Q: The target is a DUF2489 domain-containing protein from Gammaproteobacteria: MPYVPAPVIEKLYAFETMSLEQEKIAACEHAKALLNNNSLFIDRVTELSYIGNRIYGQCWETEFHVFGLIASEADHLPLEKVRPLCSKGFLEKSDKEVSELIDFYSQDVENACKAILSKFSNV

The starting antibody Fv, numbered sequentially along each chain, is: VH: EVQLVQSGAEVKKPGSSVKVSCKASGGNFSRDVYSWVRQAPGQGLEWMGGIIEIYDIINYAQKFQGRVTITADESTSTAYMELSSLRSEDTAVYYCARRHRFSPNQYSYSWGQGTLVTVSS VL: NFMLTQPHSVSESPGKTVTISCTRSSGNIIFTDIYWYQQRPGSAPTTVIYRNVGRSSGVPDRFSGSIDSSSNSASLTISGLKTEDEADYYCQSRFKVDYGLVFGGGTKLTVL

Here is the predicted structure of the unmutated complex.
Amino acid sequence: MPYVPAPVIEKLYAFETMSLEQEKIAACEHAKALLNNNSLFIDRVTELSYIGNRIYGQCWETEFHVFGLIASEADHLPLEKVRPLCSKGFLEKSDKEVSELIDFYSQDVENACKAILSKFSNV
Amino acid sequence: EVQLVQSGAEVKKPGSSVKVSCKASGGNFSRDVYSWVRQAPGQGLEWMGGIIEIYDIINYAQKFQGRVTITADESTSTAYMELSSLRSEDTAVYYCARRHRFSPNQYSYSWGQGTLVTVSS
Amino acid sequence: NFMLTQPHSVSESPGKTVTISCTRSSGNIIFTDIYWYQQRPGSAPTTVIYRNVGRSSGVPDRFSGSIDSSSNSASLTISGLKTEDEADYYCQSRFKVDYGLVFGGGTKLTVL
């Protein structure tokens, strides 16, 4: 299984500073996507945890809390941009684990996504 | 609460191997992360590697790559760390530590009591 | 590779407040969680703070953790210091990729 060091991962997914309004818009877009299906689940959850950190200083005890939990539990799993660096065998194991995370956290993720939309969405 | 009970102290000669066991009670043995951390006398904590048994995901610190083997036995809820080609500088207390997974509540590392391995001629 | 830097020692009087810093040398501290461990002489470490701010069961509320993204550091704050708080304290982070653990060098707390 190929090892990808943490600094390489951070460089691949480095985030530019965005305005607060841009962060809220991005949070709503990810929340809507997660409510529709599980495509890019780990990527969206990870990004939502970062957005929560940027909005509040930390995602804990906010509407972003569950995304921090999942991102922390999934920190060994490849994001989309890292997948080409991984062996097929590792990806198969990783995808099975992602499916289990989705099933386990589905209600918490749904609740968090609805909370984000309620708080930041202009209807 | 999960308890981790490690095997007893060992005295080893240079060039030999040691295998330390860590038996878990409670928790989700196969899905949790089991890490091995050592502490030489008067020194800080040093990570050696870890395992998630159900996915057969095993990682080693680069310093120990090639000398350390980490395994787990789900049927006995026991993790193992074997360090080969022992040197005097491998004298340390070896800890297992467990990180919970699939828990929406608080997450804490649980630590075993430690296993002293003394490497002397 | 990154390091977690802690002061080698701190001291303070009973009843006062001490803060132990933990600074990450490279990469953003927000990419992972910070844990704090207490280790008394001859004993295994015990977790006092998990996930930056979470207090482990049985840990008094005078122990608190925080994260400062602007300084790329975490802090353990102990108010109302007691002599039983004398111990070594370690911060710990994880690599994003492989759940590998990175420990700070440790801080010896002396309560005078």
């Amino acid at each position: 299984m190929p090892y990808v060091p943490a600094p390489v991962i951070e460089k691949l997914y480095a985030f530019e500073t965005m305005s607060l309004e841009q962060e809220k818009i991005a949070a709503c877009e990810h929340a809507k996507a997660l409510l529709n299906n599980n495509s890019l689940f780990i990527d969206r959850v990870t990004e939502l945890s970062y957005i929560g950190n940027r909005i509040y200083g930390q995602c804990w005890e906010t509407e972003f809390h569950v995304f921090g939990l999942i991102a922390s539990e999934a920190d060994h799993l490849p994001l989309e941009k890292v997948r080409p660096l991984c062996s097929k065998g590792f990806l198969e194991k990783s995808d099975k684990e992602v499916s289990e995370l989705i099933d386990f956290y589905s209600q918490d993720v749904e609740n968090a996504c609805k909370a984000i939309l309620s708080k930041f969405s202009n209807v | 609460e999960v308890q981790l009970v490690q095997s007893g102290a060992e005295v080893k000669k240079p060039g030999s191997s040691v295998k330390v066991s860590c038996k878990a009670s409670g928790g989700n043995f196969s899905r949790d992360v089991y890490s091995w951390v050592r502490q030489a006398p008067g020194q800080g904590l040093e990570w050696m590697g870890g395992i998630i048994e159900i996915y057969d995901i095993i990682n080693y610190a680069q310093k120990f790559q090639g000398r350390v083997t980490i395994t787990a036995d789900e049927s006995t809820s026991t993790a193992y760390m074997e360090l080969s080609s022992l040197r005097s500088e491998d004298t340390a207390v070896y800890y297992c530590a467990r990180r919970h997974r699939f828990s929406p509540n608080q997450y804490s590392y649980s630590w075993g009591q430690g296993t002293l391995v003394t490497v002397s001629s | 590779n990154f390091m977690l830097t802690q002061p080698h020692s701190v001291s303070e009087s009973p009843g006062k407040t001490v803060t132990i810093s933990c600074t990450r040398s490279s990469g953003n501290i927000i990419f992972t969680d910070i844990y704090w461990y207490q280790q008394r002489p001859g004993s295994a470490p015990t977790t006092v703070i998990y996930r930056n701010v979470g207090r482990s069961s049985g840990v008094p509320d005078r122990f608190s953790g925080s994260i400062d993204s602007s300084s790329n550091s975490a802090s353990l704050t102990i108010s109302g210091l007691k002599t039983e708080d004398e111990a070594d304290y370690y911060c710990q982070s994880r690599f994003k990729v492989d759940y590998g653990l990175v420990f700070g060098g440790g801080t010896k707390l002396t309560v005078l």

A: All structures and binding effects here are computed predictions, not measurements.

Q: Might swapping VL valine 53 to asparagine and VL valine 97 to glycine be expected to worsen binding?

A: No, better binding is predicted, and this mutant becomes the running best. VL Val53 only grazes target Gln58, whereas asparagine's amide hydrogen-bonds to it. VL Gly97 gives up valine's contact with target Ile9 and its backbone bond to target Asp75. Elsewhere, VL Asp33 gains a hydrogen bond to target Trp60, and VL Arg51 leaves target Leu69. Neither swap can be credited alone.

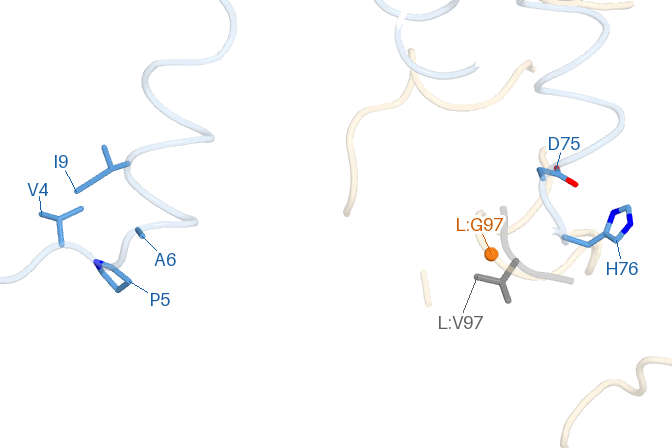
VL valine 97 to glycine near target Ile9, Asp75 and His76, with the old side chain gray, the new residue orange and the target blue. Dashes in these pictures mark polar contacts in a single prediction; only those that persist from model to model count as bonds in the text.

Q: Would VH arginine 101 to serine with VL isoleucine 30 to glycine hurt the binder's grip?

A: Yes, predicted binding weakens greatly. VH Arg101 bonds to the backbone of target Glu73 and forms a salt bridge with target Glu97, while VL Ile30's backbone bonds to target Asn53. Serine lacks arginine's reach and charge, and glycine may loosen its loop, but the mutant cannot be placed reliably, so either could be responsible.

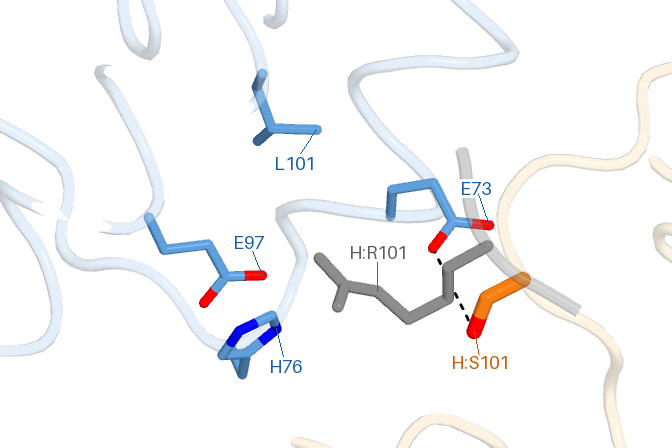
VH arginine 101 to serine, near target Glu73 and Glu97.

Q: Is VL arginine 51 to tyrosine an upgrade or a downgrade?

A: A large predicted downgrade. The arginine lies against target Trp60. Tyrosine's contacts are uncertain, but its rigid ring may not fit where a flexible, positive side chain suits the tryptophan.

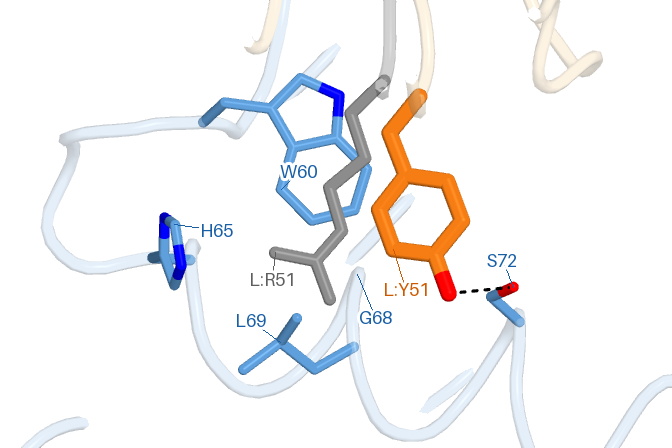
VL arginine 51 to tyrosine, near target Trp60, Leu69 and Ser72.

Q: Say whether VH arginine 101 to serine with VL tyrosine 99 to histidine raises binding.

A: It doesn't; computed binding falls steeply, with no dependable pose. Serine again removes the charge facing target Glu97, and histidine shrinks the ring that rests on target His76. Two losses sharing VH Ser101 cast suspicion on it without isolating it.

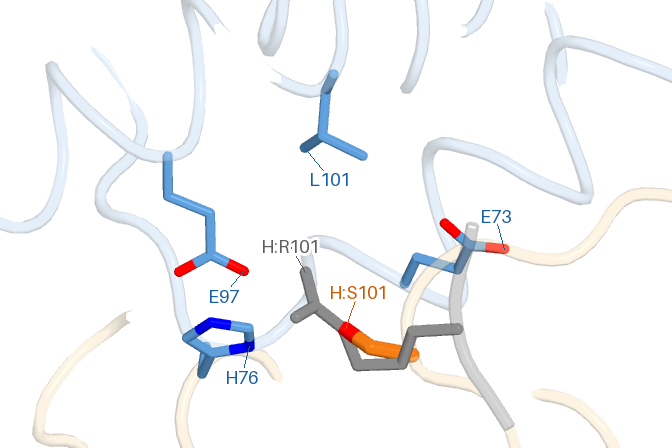
VH arginine 101 to serine, overlaid on the earlier pose near target Glu73 and Glu97.

Q: Might VH arginine 101 to lysine alone make binding poorer?

A: Yes, much poorer binding is expected. Lysine keeps the charge, yet no convincing complex emerges. Arginine's broad guanidinium group probably matters because it can engage the target's Glu73 backbone and Glu97 side chain together.

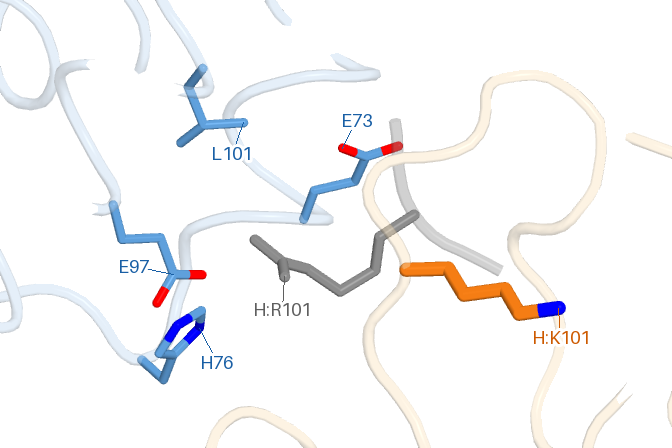
VH arginine 101 to lysine, near target Glu73 and Glu97.

Q: Would VH arginine 99 to histidine loosen the binder's hold?

A: Yes, greatly, in the prediction. In the running best this arginine only brushes target Ser72 and Glu73, and histidine's placement is unresolved, so contacts don't explain the loss. Positive charge may help near this acidic surface.

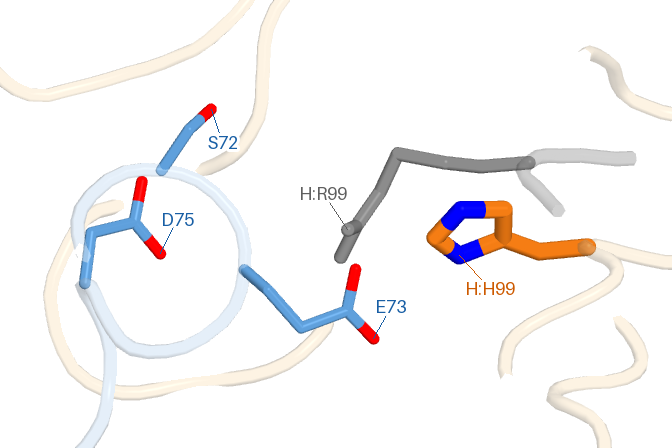
VH arginine 99 to histidine, near target Ser72, Glu73 and Asp75.

Q: Is VH tyrosine 55 to phenylalanine with VL phenylalanine 31 to aspartate a step up or down?

A: A step down in modelled binding. VH Tyr55 rests on target Glu97 and Glu100 and hydrogen-bonds to the latter, while VL Phe31 lies against target Tyr50. One swap removes a hydroxyl, and the other trades a hydrophobic ring for a charge. Either could hurt, and the new contacts are unclear.

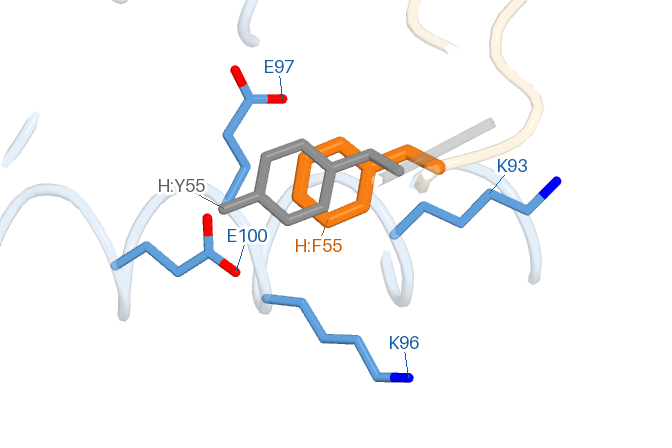
VH tyrosine 55 to phenylalanine, near target Glu97 and Glu100.

Q: Say whether VH phenylalanine 102 to leucine with VH serine 103 to lysine improves binding.

A: It doesn't; predicted binding drops sharply. VH Phe102 nestles against target Glu100, Leu101 and Phe104, and its backbone bonds to target Glu73. VH Ser103's backbone bonds to target Tyr105. Leucine may underfill this patch, or lysine may crowd it, but there is no trustworthy pose to settle that.

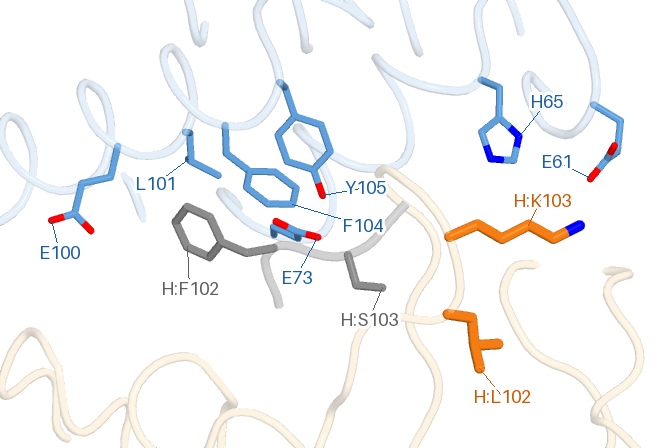
VH phenylalanine 102 to leucine and serine 103 to lysine, overlaid on the earlier pose near target Glu73, Leu101, Phe104 and Tyr105.

Q: Might VL arginine 94 to tyrosine reduce binding?

A: Yes, a large reduction is expected. The arginine hydrogen-bonds to both the backbone and side chain of target Ser72 and forms a salt bridge with target Asp75. Tyrosine's position is uncertain, but a neutral ring cannot keep that bridge, which likely contributes.

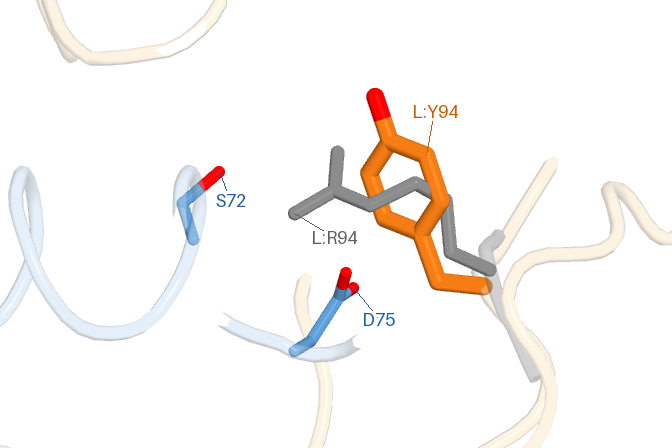
VL arginine 94 to tyrosine, overlaid on the earlier pose near target Ser72 and Asp75.

Q: Would VL asparagine 52 to tyrosine hurt the grip?

A: Yes, modelled binding is far weaker. The asparagine only skims target Gln58 and Trp60, so lost contacts explain little. The mutant has no reliable docking position, perhaps because there is too little room for a ring.

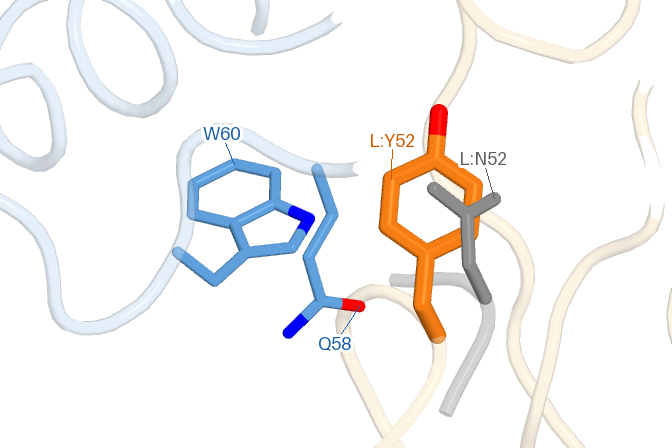
VL asparagine 52 to tyrosine, near target Gln58 and Trp60.

Q: Is VL glycine 97 to glutamate an upgrade or a downgrade?

A: A predicted downgrade. The glycine lightly touches target Asp75 and His76. Glutamate's contacts can't be assigned, but its negative charge may repel that aspartate.

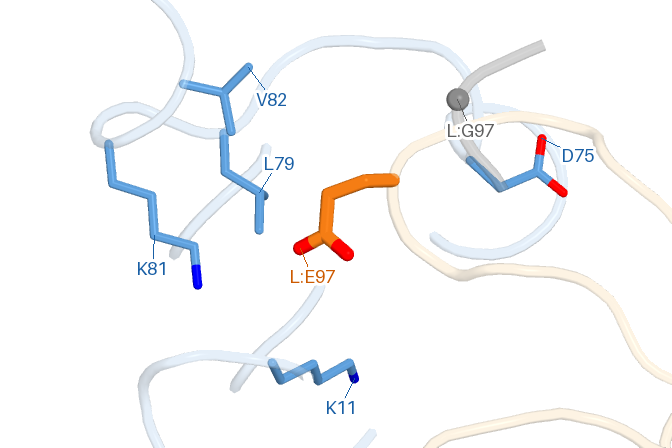
VL glycine 97 to glutamate, near target Lys11, Asp75 and Lys81.

Q: Say whether VL phenylalanine 31 to tryptophan raises binding.

A: It doesn't; predicted binding is about flat, so the running best stands. Phenylalanine leans on target Tyr50, whereas tryptophan finds no lasting partner and the binder shifts. VL Ile30 loses its bond to target Asn53, and VL Asp33 its contacts with target Trp60. In possible compensation, VH Ser103's backbone bonds to target Glu73, and VL Arg94 settles against target Asp75.

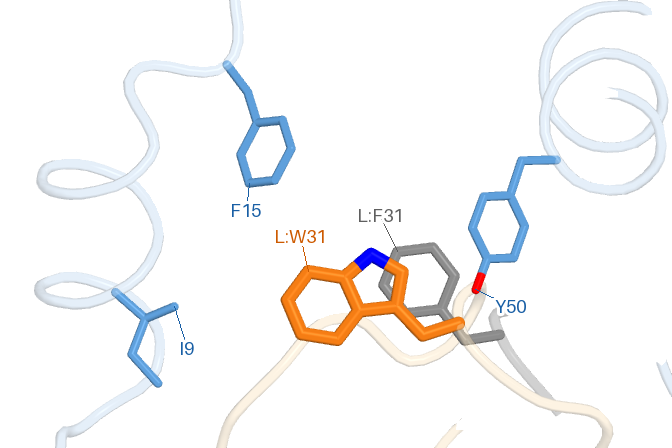
VL phenylalanine 31 to tryptophan, near target Ile9, Phe15 and Tyr50.

Q: Might VH tyrosine 55 to histidine give poorer binding?

A: Yes, far poorer binding is expected. The mutant's arrangement is uncertain, but the smaller ring probably cannot both cover target Glu97 and Glu100 and reach the latter for tyrosine's hydrogen bond.

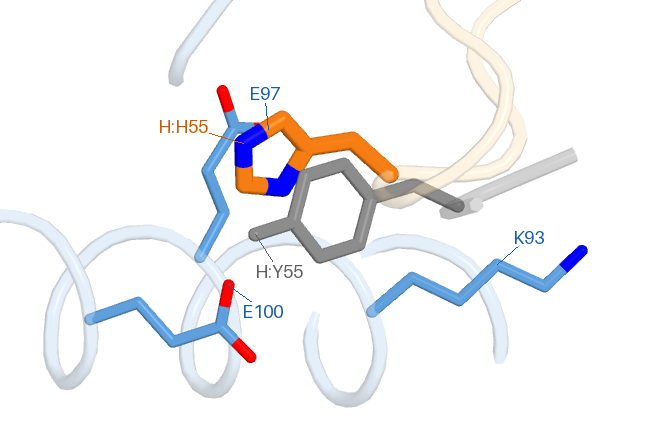
VH tyrosine 55 to histidine, overlaid on the earlier pose near target Lys93, Glu97 and Glu100.

Q: Would VH arginine 101 to phenylalanine with VH phenylalanine 102 to proline weaken the hold?

A: Yes, the computed loss is large, with no credible pose. Phenylalanine cannot replace the salt bridge to target Glu97. Proline lacks both the aromatic ring that meets target Leu101 and Phe104 and a backbone NH to offer target Glu73. Either swap might account for it.

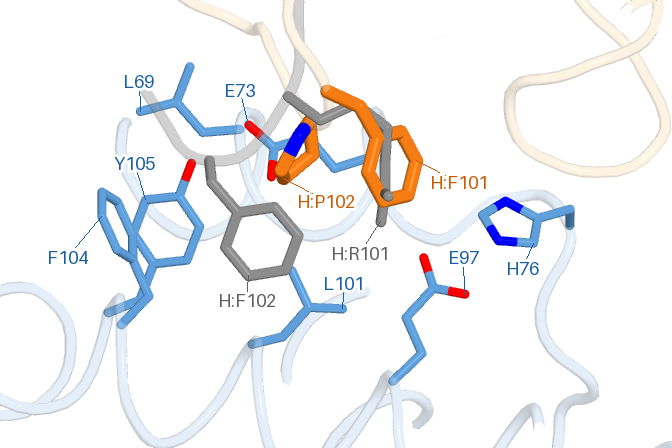
VH arginine 101 to phenylalanine and phenylalanine 102 to proline, overlaid on the earlier pose near target Glu73, Glu97 and Phe104.

Q: Is VH histidine 100 to proline an upgrade or a downgrade?

A: A large predicted upgrade, and the new running best. Neither residue keeps a contact with the target, though VH Asp56 gains a backbone hydrogen bond to target Lys93. That hardly explains so large a gain. Proline may stiffen CDR-H3 in a shape that presents VH Arg101 and Phe102 well.

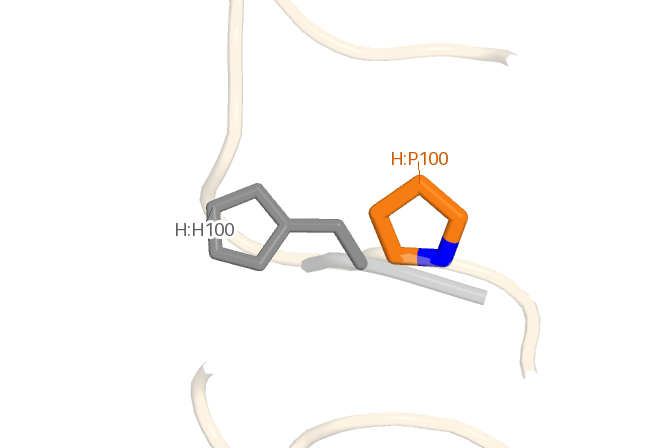
VH histidine 100 to proline, with no target residue close enough to draw.

Q: Which design is best overall?

A: The one combining VL Asn53, VL Gly97 and VH Pro100. It is predicted to bind far better than the start, with moderate confidence in its interface: VH: EVQLVQSGAEVKKPGSSVKVSCKASGGNFSRDVYSWVRQAPGQGLEWMGGIIEIYDIINYAQKFQGRVTITADESTSTAYMELSSLRSEDTAVYYCARRPRFSPNQYSYSWGQGTLVTVSS VL: NFMLTQPHSVSESPGKTVTISCTRSSGNIIFTDIYWYQQRPGSAPTTVIYRNNGRSSGVPDRFSGSIDSSSNSASLTISGLKTEDEADYYCQSRFKGDYGLVFGGGTKLTVL

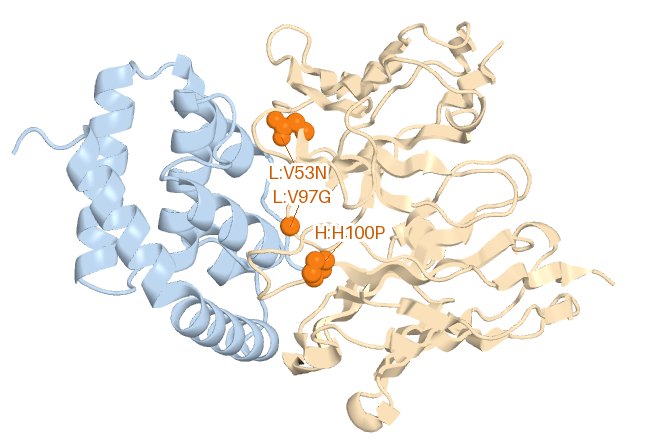
The final complex, with the target pale blue, the binder pale orange and side chains that differ from the start as orange spheres.

Q: What does this target want from a binder?

A: The predictions favor arginines facing its acidic residues: VH Arg101 at target Glu73 and Glu97, and VL Arg94 at target Asp75. They favor aromatic rings along its helical surface: VH Tyr55 at target Glu97 and Glu100 and, judging only from paired swaps, VH Phe102 at target Leu101 and Phe104. Around target Gln58 and Trp60, they favor VL Arg51 and small amides at VL 52 and 53, both of which hydrogen-bond to that glutamine in the final design.

They also favor proline at VH 100 and keeping arginine at VH 99, despite little direct contact. Glycine is accepted at VL 97, where the backbone bond to target Asp75 reappears in the final design, and VL 31 tolerates phenylalanine or tryptophan. They disfavor glutamate at VL 97, tyrosine at VL 51, 52 or 94, histidine at VH 55 or 99, and even lysine in place of VH Arg101.